# Minibinder substitutions against a bacterial superoxide dismutase

The starting design was an 87-residue helical minibinder that lay against its target, a bacterial superoxide dismutase or one domain of it, through helices 1 and 5. All structures and binding outcomes here were computed, and none were measured.

Target: MYRVIEMYGDYEPWWFIEGWEEDVIMSQSFDKYYDALKYYKSCWFELEKKNPLYKSRSDLMTIFWDPADKRWCDECDEYLQQYHSLALLQDEQVIPDEKLRPGYEKQTGQEKHRSCRMKWR

Starting binder: SKRKARKAIVMMLKVMPSYAAEAIVDYLLPIAKGEMTPKEALAQLEKELADLSEEDKQDLRMIMKLVEENGISEQQVKNFANGLKGQ

Here is the predicted structure of the unmutated complex.
């Protein structure tokens, strides 16, 4: 059983903080892996259109965010970054190692050397 | 609550230096297995992480306090470790 979920909340999906299921805002189940993967990719592109930043992992989990989308946390006494997240789960868990997709490992701002310029200062 | 405590732990792990967060999570595994107490782990971590800022040392102590008060499972330690890979 494969499931594609979208979440919205204070934390990236890969922490699996107890009660994370409460953050799920969309869920679709699939019998076949390839159907789930097609749906994951479709949702991925829709979220990319709406959010300036993302971090995508080879284990088919992605966070999307806008730096302006922050929410006050009374317990933290600070604003917390909000994430729209997407995940493809197998049997309610991260996909097994043999299904990892290295080509999906990417993020906004990873590719260029702006840090090198700041390092010189 | 356990969820609230775990959110606080994640926030503290995210803001401290990576080497410190990794060391803390490494000690959480023996705690979850019942092989070490949070007090024993804190004593070792304070030696290993003596170079942390006082702010980060306070966070270390708070993490161990929350673990002592709420417990921690091996699955939760795996989840913390998985989260650190995403950093």
């Amino acid at each position: 059983m494969y499931r594609v979920i979208e979440m919205y909340g204070d934390y990236e999906p890969w922490w699996f903080i107890e009660g994370w299921e409460e953050d799920v805002i969309m869920s679709q189940s699939f019998d076949k892996y390839y159907d789930a993967l097609k749906y994951y990719k479709s949702c991925w592109f829709e979220l990319e259109k709406k959010n300036p930043l993302y971090k995508s992992r080879s284990d088919l989990m992605t966070i999307f965010w806008d730096p302006a989308d922050k929410r006050w946390c009374d317990e933290c006494d600070e604003y917390l970054q909000q994430y729209h997240s997407l995940a493809l789960l197998q049997d309610e868990q991260v996909i097994p190692d043999e299904k990892l997709r290295p080509g999906y490992e990417k993020q906004t701002g990873q590719e260029k050397h702006r840090s090198c310029r700041m390092k010189w200062r | 609550s356990k969820r609230k405590a775990r959110k606080a732990i994640v926030m503290m792990l995210k803001v401290m230096p990576s080497y410190a967060a990794e060391a803390i999570v490494d000690y959480l595994l023996p705690i979850a297995k019942g092989e070490m107490t949070p007090k024993e782990a804190l004593a070792q971590l304070e030696k290993e992480l003596a170079d942390l800022s006082e702010e980060d040392k306070q966070d270390l102590r708070m993490i161990m306090k929350l673990v002592e008060e709420n417990g921690i499972s091996e699955q939760q330690v795996k989840n913390f470790a998985n989260g650190l890979k995403g950093q």

On binder helix 1, R3 formed salt bridges with target E22 and D23, K4 with E75, and K14 with E12. K7 and V10 rested on target Y11 and I17. On helix 5, N79, N82 and G86 hydrogen-bonded to the target around F16, W14, R57 and K55. Binder V10, K14, L84 and Q87 all touched target W15.

## 1. K2F/R3K/K7D

Modelling K2F/R3K/K7D suggested poorer binding than the starting design. In helix 1, K2 had grazed target E18, R3 had paired with E22 and D23, and K7 had lain on Y11 and I17. The candidate could not be placed reliably. Losing positive charge beside an acidic surface may have contributed.

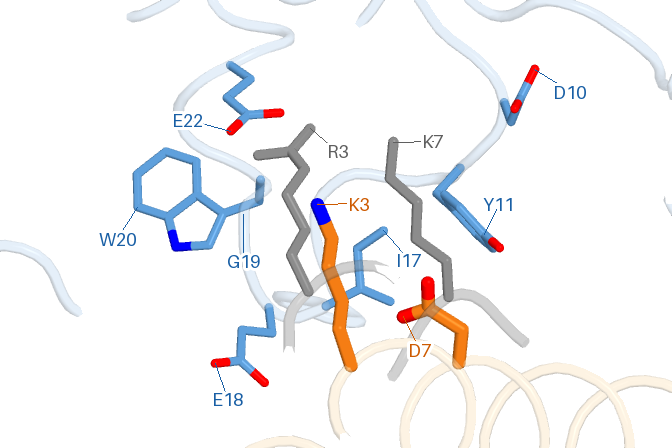
R3K and K7D near target Y11, I17, E18 and E22, with old side chains gray, new ones orange and target residues blue. Here and below, any dashes link polar atoms that lie close in one sampled model; the discussion ignores those that don't recur across predictions.

## 2. K2H/Q76M/L84Y

Following K2H/Q76M/L84Y, the binder was predicted to bind less tightly. K2 and Q76 had only skimmed the target, while L84 had sat against target W15. The docked position was again uncertain, so contacts could not explain the loss. The starting design remained the current lead.

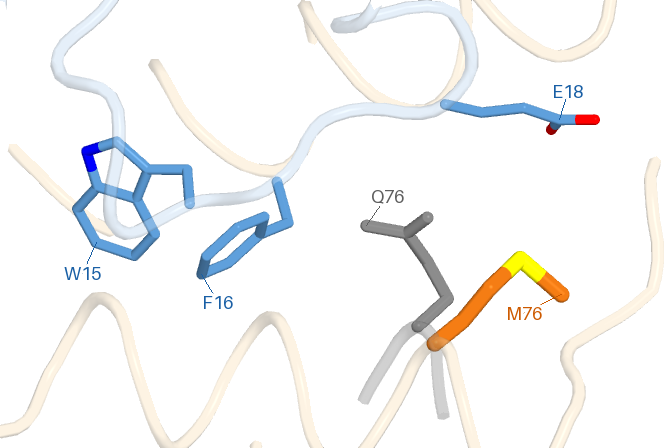
Q76M beside target W15, F16 and E18.

## 3. K7R/G86D

K7R/G86D left predicted binding about where it was. R7 kept its contact with target I17 but exchanged Y11 for a salt bridge with D10. At the end of helix 5, D86 replaced a backbone hydrogen bond to target K55 with salt bridges to K55 and R57, and touched W14. Despite the complementary charges there was no net gain, and neither substitution was kept.

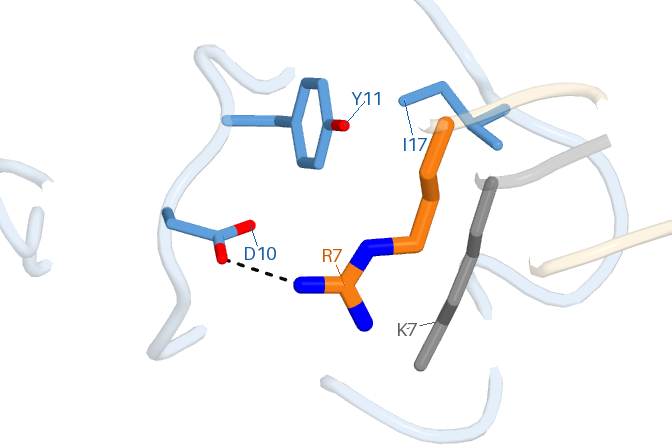
K7R with target D10, Y11 and I17.

## 4. L84F

Benchmarked against the current lead, L84F ranked about equally for predicted binding. Phenylalanine leaned on target W15 as leucine had, while binder Q87 lost that contact and a few others formed elsewhere. Either hydrophobic side chain seemed to serve, and L84 stayed.

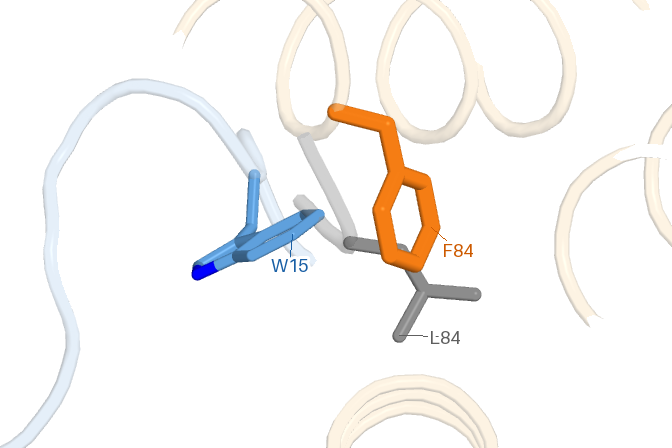
L84F against target W15.

## 5. K7R/M11R

Modelling K7R/M11R suggested better binding. R7 again reached target D10. One helical turn along, M11 had brushed target Y11 and L80, whereas R11 formed a salt bridge with E78. Long, positive side chains plausibly suited this acidic stretch, although neither substitution was tried alone. The pair became the current lead.

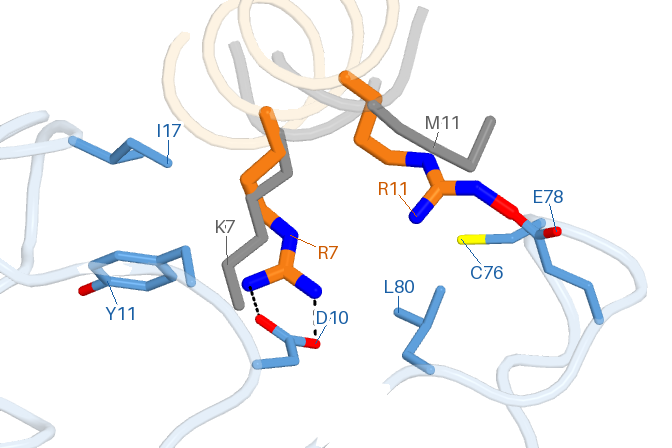
K7R and M11R near target D10, I17 and E78.

## 6. R7P

Following R7P, the binder was expected to bind about as tightly as the current lead. Proline gave up the salt bridge to target D10 and nestled against Y11 and I17. Binder R3 lost its polar contacts with target E18, G19 and D23, while K4 gained a salt bridge with E75. The D10 pairing thus appeared replaceable, but R7 was retained.

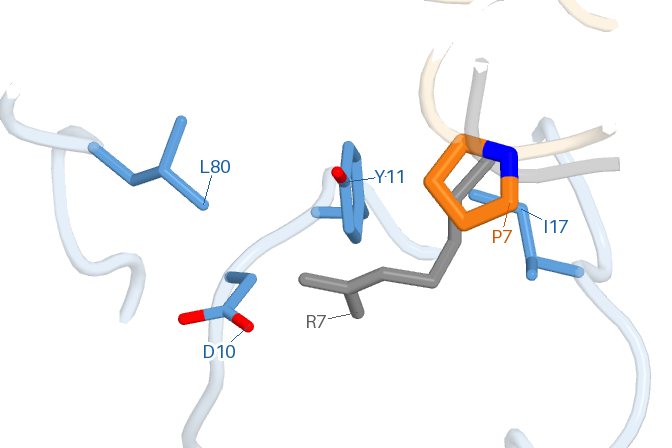
R7P with target D10, Y11 and I17.

## 7. R6Q

R6Q greatly improved predicted binding. R6, in helix 1, had hardly reached target I17. Q6 settled against I17 and E18 and hydrogen-bonded to the E18 backbone, so a shorter, neutral amide probably fitted this loop better. In helix 5, Q76 gained a hydrogen bond to the target W15 backbone, while N79 and N82 lost theirs to F16 and W14. Q6 was carried forward.

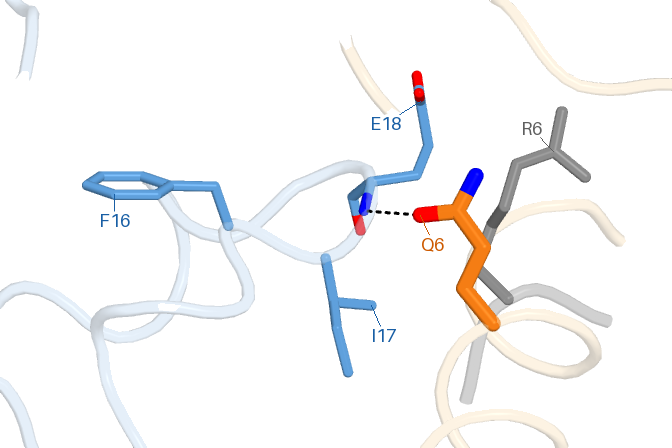
R6Q beside target F16, I17 and E18.

## 8. R3E/K85V

Against the current lead, R3E/K85V ranked far lower for predicted binding. E3 still touched target E18, but lost arginine's hydrogen bonds to the E18 and G19 backbone and its salt bridge with D23. It also put negative charge near target E22. V85 lost only a glancing contact with target R57. Repulsion at position 3 was the likelier cause, though it was not isolated, and both were dropped.

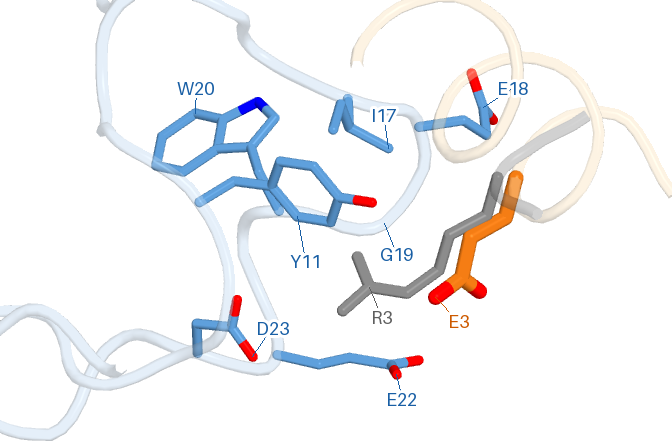
R3E near target E18, G19, E22 and D23.

## 9. G83Q

Modelling G83Q suggested much poorer binding. G83, in helix 5, had lightly touched target W14, W15 and R57. Glutamine pressed on both tryptophans and hydrogen-bonded to R57, but the backbone hydrogen bonds from binder N82 to R57 and from G86 to K55 disappeared. The added bulk probably kept the helix from lying close, and glycine stayed.

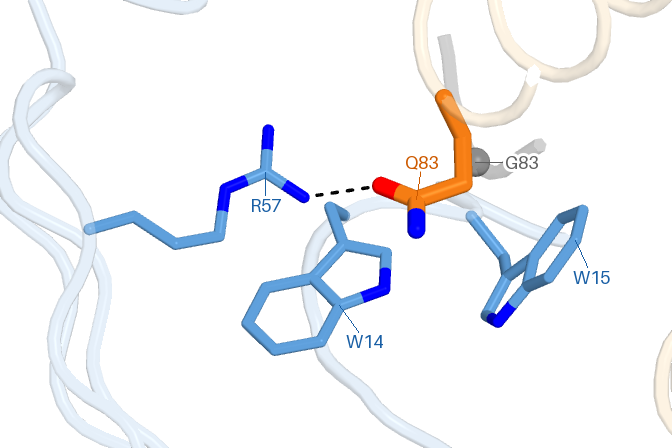
G83Q among target W14, W15 and R57.

## 10. R11D/K14Y/Q87W

Following R11D/K14Y/Q87W, the binder was predicted to bind far less tightly. D11 abandoned target E78 for Y11 and R114. Y14 replaced the salt bridge to target E12 with hydrogen bonds to E12 and W15, and terminal W87 found no lasting contact. The binder shifted, and R7 lost a salt bridge with target E75. The new contacts apparently could not make up for the lost charge pairs, and none of the three was kept.

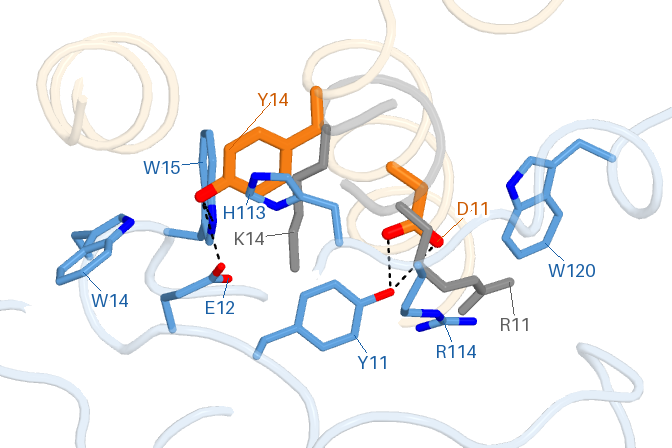
K14Y and R11D near target Y11, E12, W15 and R114.

## 11. V15R

V15R improved predicted binding. Valine had made no consistent target contact from this part of helix 1. The longer arginine reached target E78, the same acid that binder R11 engaged. This added salt bridge was the likely source of the gain, and R15 joined the current lead.

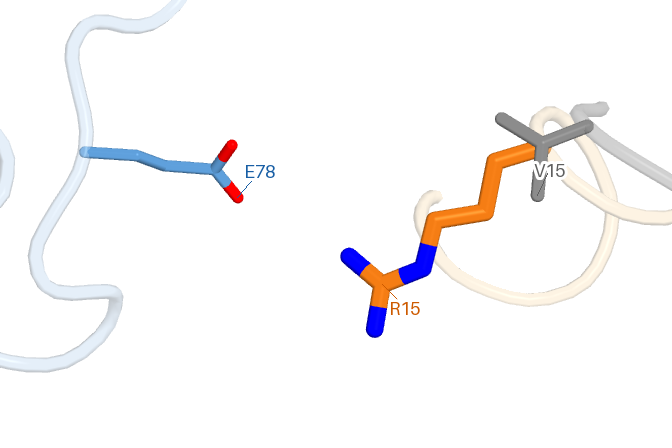
V15R with target E78.

## 12. A50P

Compared with the current lead, A50P ranked about level for predicted binding. Neither residue engaged the target from this binder loop, which was consistent with the lack of effect. A50 stayed.

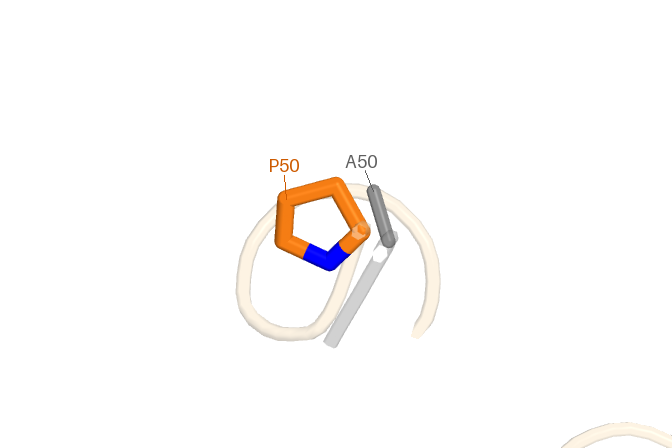
A50P, with the old binder laid onto the new pose and no target residue close enough to draw.

## 13. A43K

Modelling A43K suggested essentially unchanged binding. This helix 3 position was out of contact before and after, so the extra positive charge had no target partner. It was not kept.

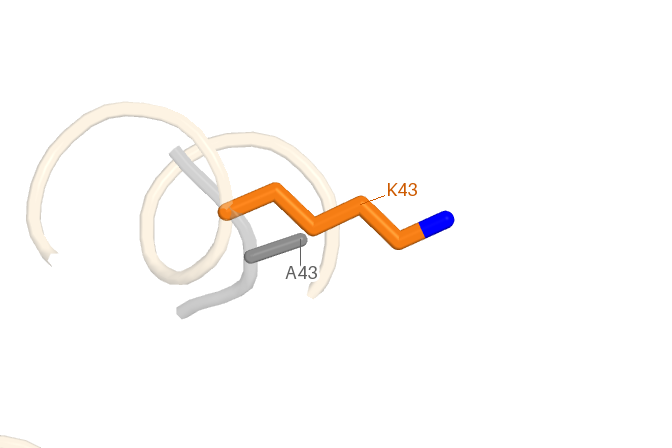
A43K, with no target residue close enough to draw.

## 14. M12K/E22R/M62E

Following M12K/E22R/M62E, the binder was expected to bind more tightly. These positions, in binder helices 1, 2 and 4, made no lasting target contact in either form. The only addition was binder K14 resting on target E12, so contacts did little to explain the gain. All three were carried forward together.

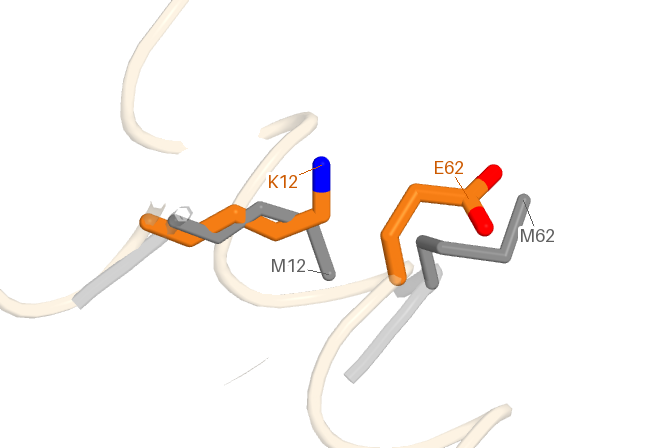
M12K and M62E, with no target residue close enough to draw.

## 15. R7T/F80I

R7T/F80I sharply impaired predicted binding. T7 touched target Y11 but lost arginine's salt bridges to D10 and E75. F80, in helix 5, had skimmed target W15 and I17, and I80 skimmed only W15. Binder K4, R11 and K14 also lost packing. Since proline had been tolerated at position 7 in an earlier lead, lost charge may not have been the whole cause, and F80I could have contributed. Both were dropped.

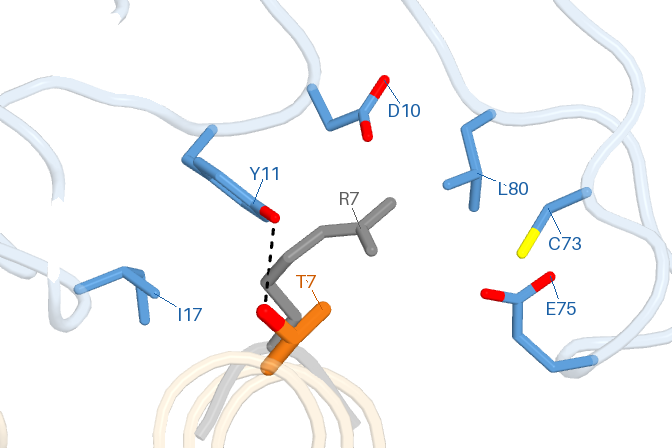
R7T near target D10, Y11 and E75.

## 16. L84I/Q87L

Benchmarked against the current lead, L84I/Q87L ranked about equally for predicted binding. I84 drew back from target W15, and L87 lost faint contacts with W15 and K55. Binder F80 took up packing on W15 and G83 gained a backbone hydrogen bond with W14, perhaps compensating, although Q76 lost its bond to W15. Neither was kept.

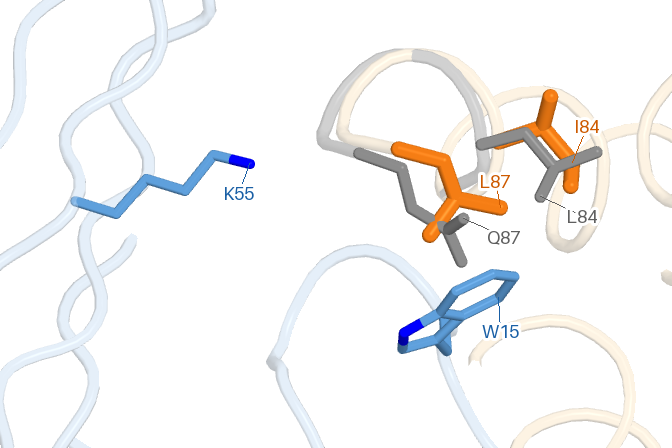
L84I and Q87L near target W15 and K55.

## 17. K4F

Modelling K4F suggested little change in binding. Phenylalanine lay against target E75 as lysine had, but without the salt bridge. That charge pair therefore seemed dispensable, though K4 stayed.

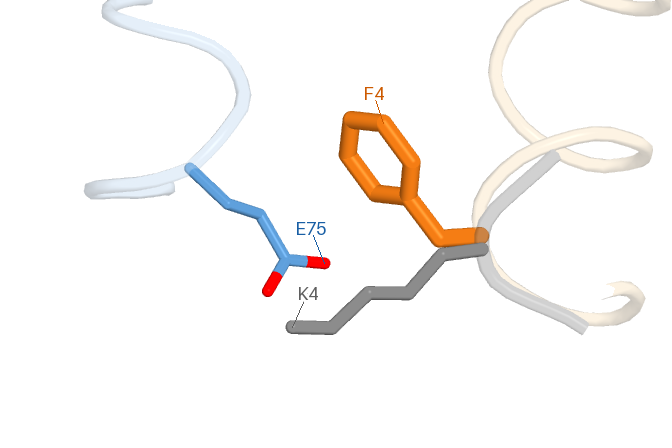
K4F beside target E75.

## 18. R3F

Following R3F, the binder was predicted to bind less tightly. The ring rested on target E18 and G19, but could neither hydrogen-bond to their backbone nor pair with D23. Binder R7 also lost its salt bridge with target D10. A bulky aromatic may have fitted this acidic edge poorly, and R3 was retained.

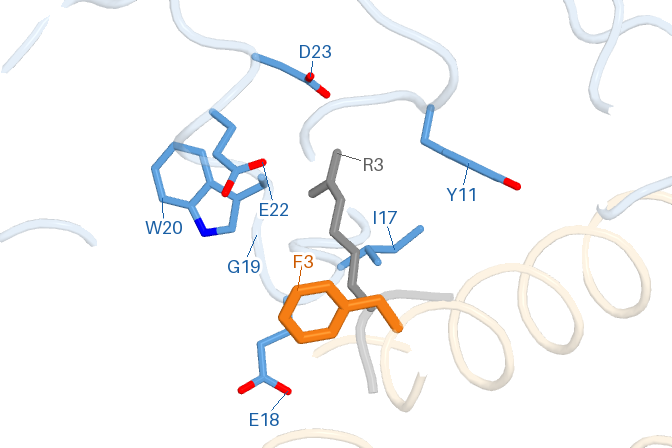
R3F near target E18, G19 and D23.

## 19. R3I

R3I hardly moved predicted binding and was not adopted. Isoleucine touched target E18 and gave up the same polar contacts as phenylalanine, again with the loss of binder R7's bridge to D10. Those losses alone therefore could not explain the phenylalanine result. Size or shape may have mattered, but the contacts did not settle it.

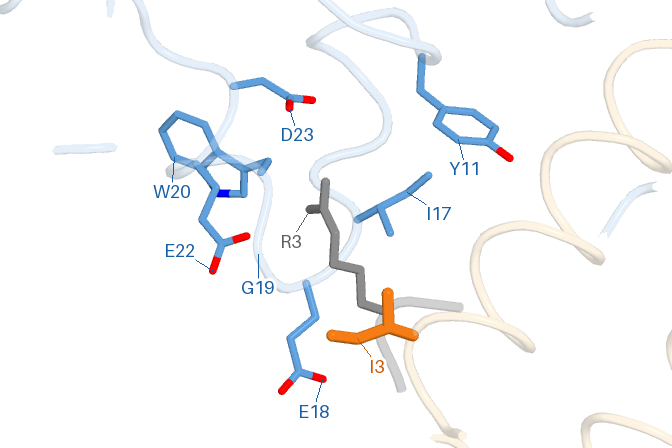
R3I near target E18, G19 and D23.

## The best design and what the target wants

The best design was candidate 14, which carried R6Q/K7R/M11R/M12K/V15R/E22R/M62E. It had a confidently modelled interface and was predicted to bind far better than the starting design.

Final binder: SKRKAQRAIVRKLKRMPSYAARAIVDYLLPIAKGEMTPKEALAQLEKELADLSEEDKQDLREIMKLVEENGISEQQVKNFANGLKGQ

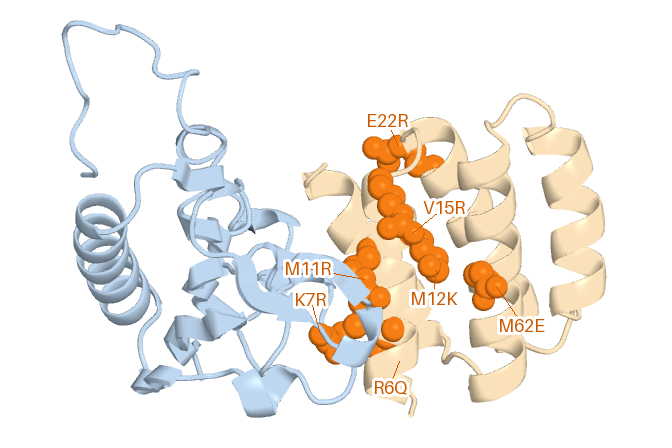
The final complex, with the target pale blue, the binder pale orange and side chains that differ from the start as orange spheres.

On binder helix 1, the predictions favored long, positive side chains facing the target's acids: R7 at D10 and E75, R11 and R15 at E78, and K14 at E12. Of these, only R15 was shown to help on its own. Position 6 did much better with neutral glutamine against the target I17–E18 loop. Some charges were replaceable, as isoleucine at 3, phenylalanine at 4 and proline at 7 were each tolerated.

On helix 5, they favored a close approach, with glycine at 83 leaving room for N82 and G86 to bond to target R57 and K55. Target W15 was covered by binder V10 and a hydrophobic residue at 84, where leucine, phenylalanine and isoleucine all appeared acceptable.

The predictions argued against bulk at 83, phenylalanine at 3 and the R7T/F80I pair. They also disfavored acidic residues at binder positions 3, 7 and 11, although each was tried only alongside other substitutions.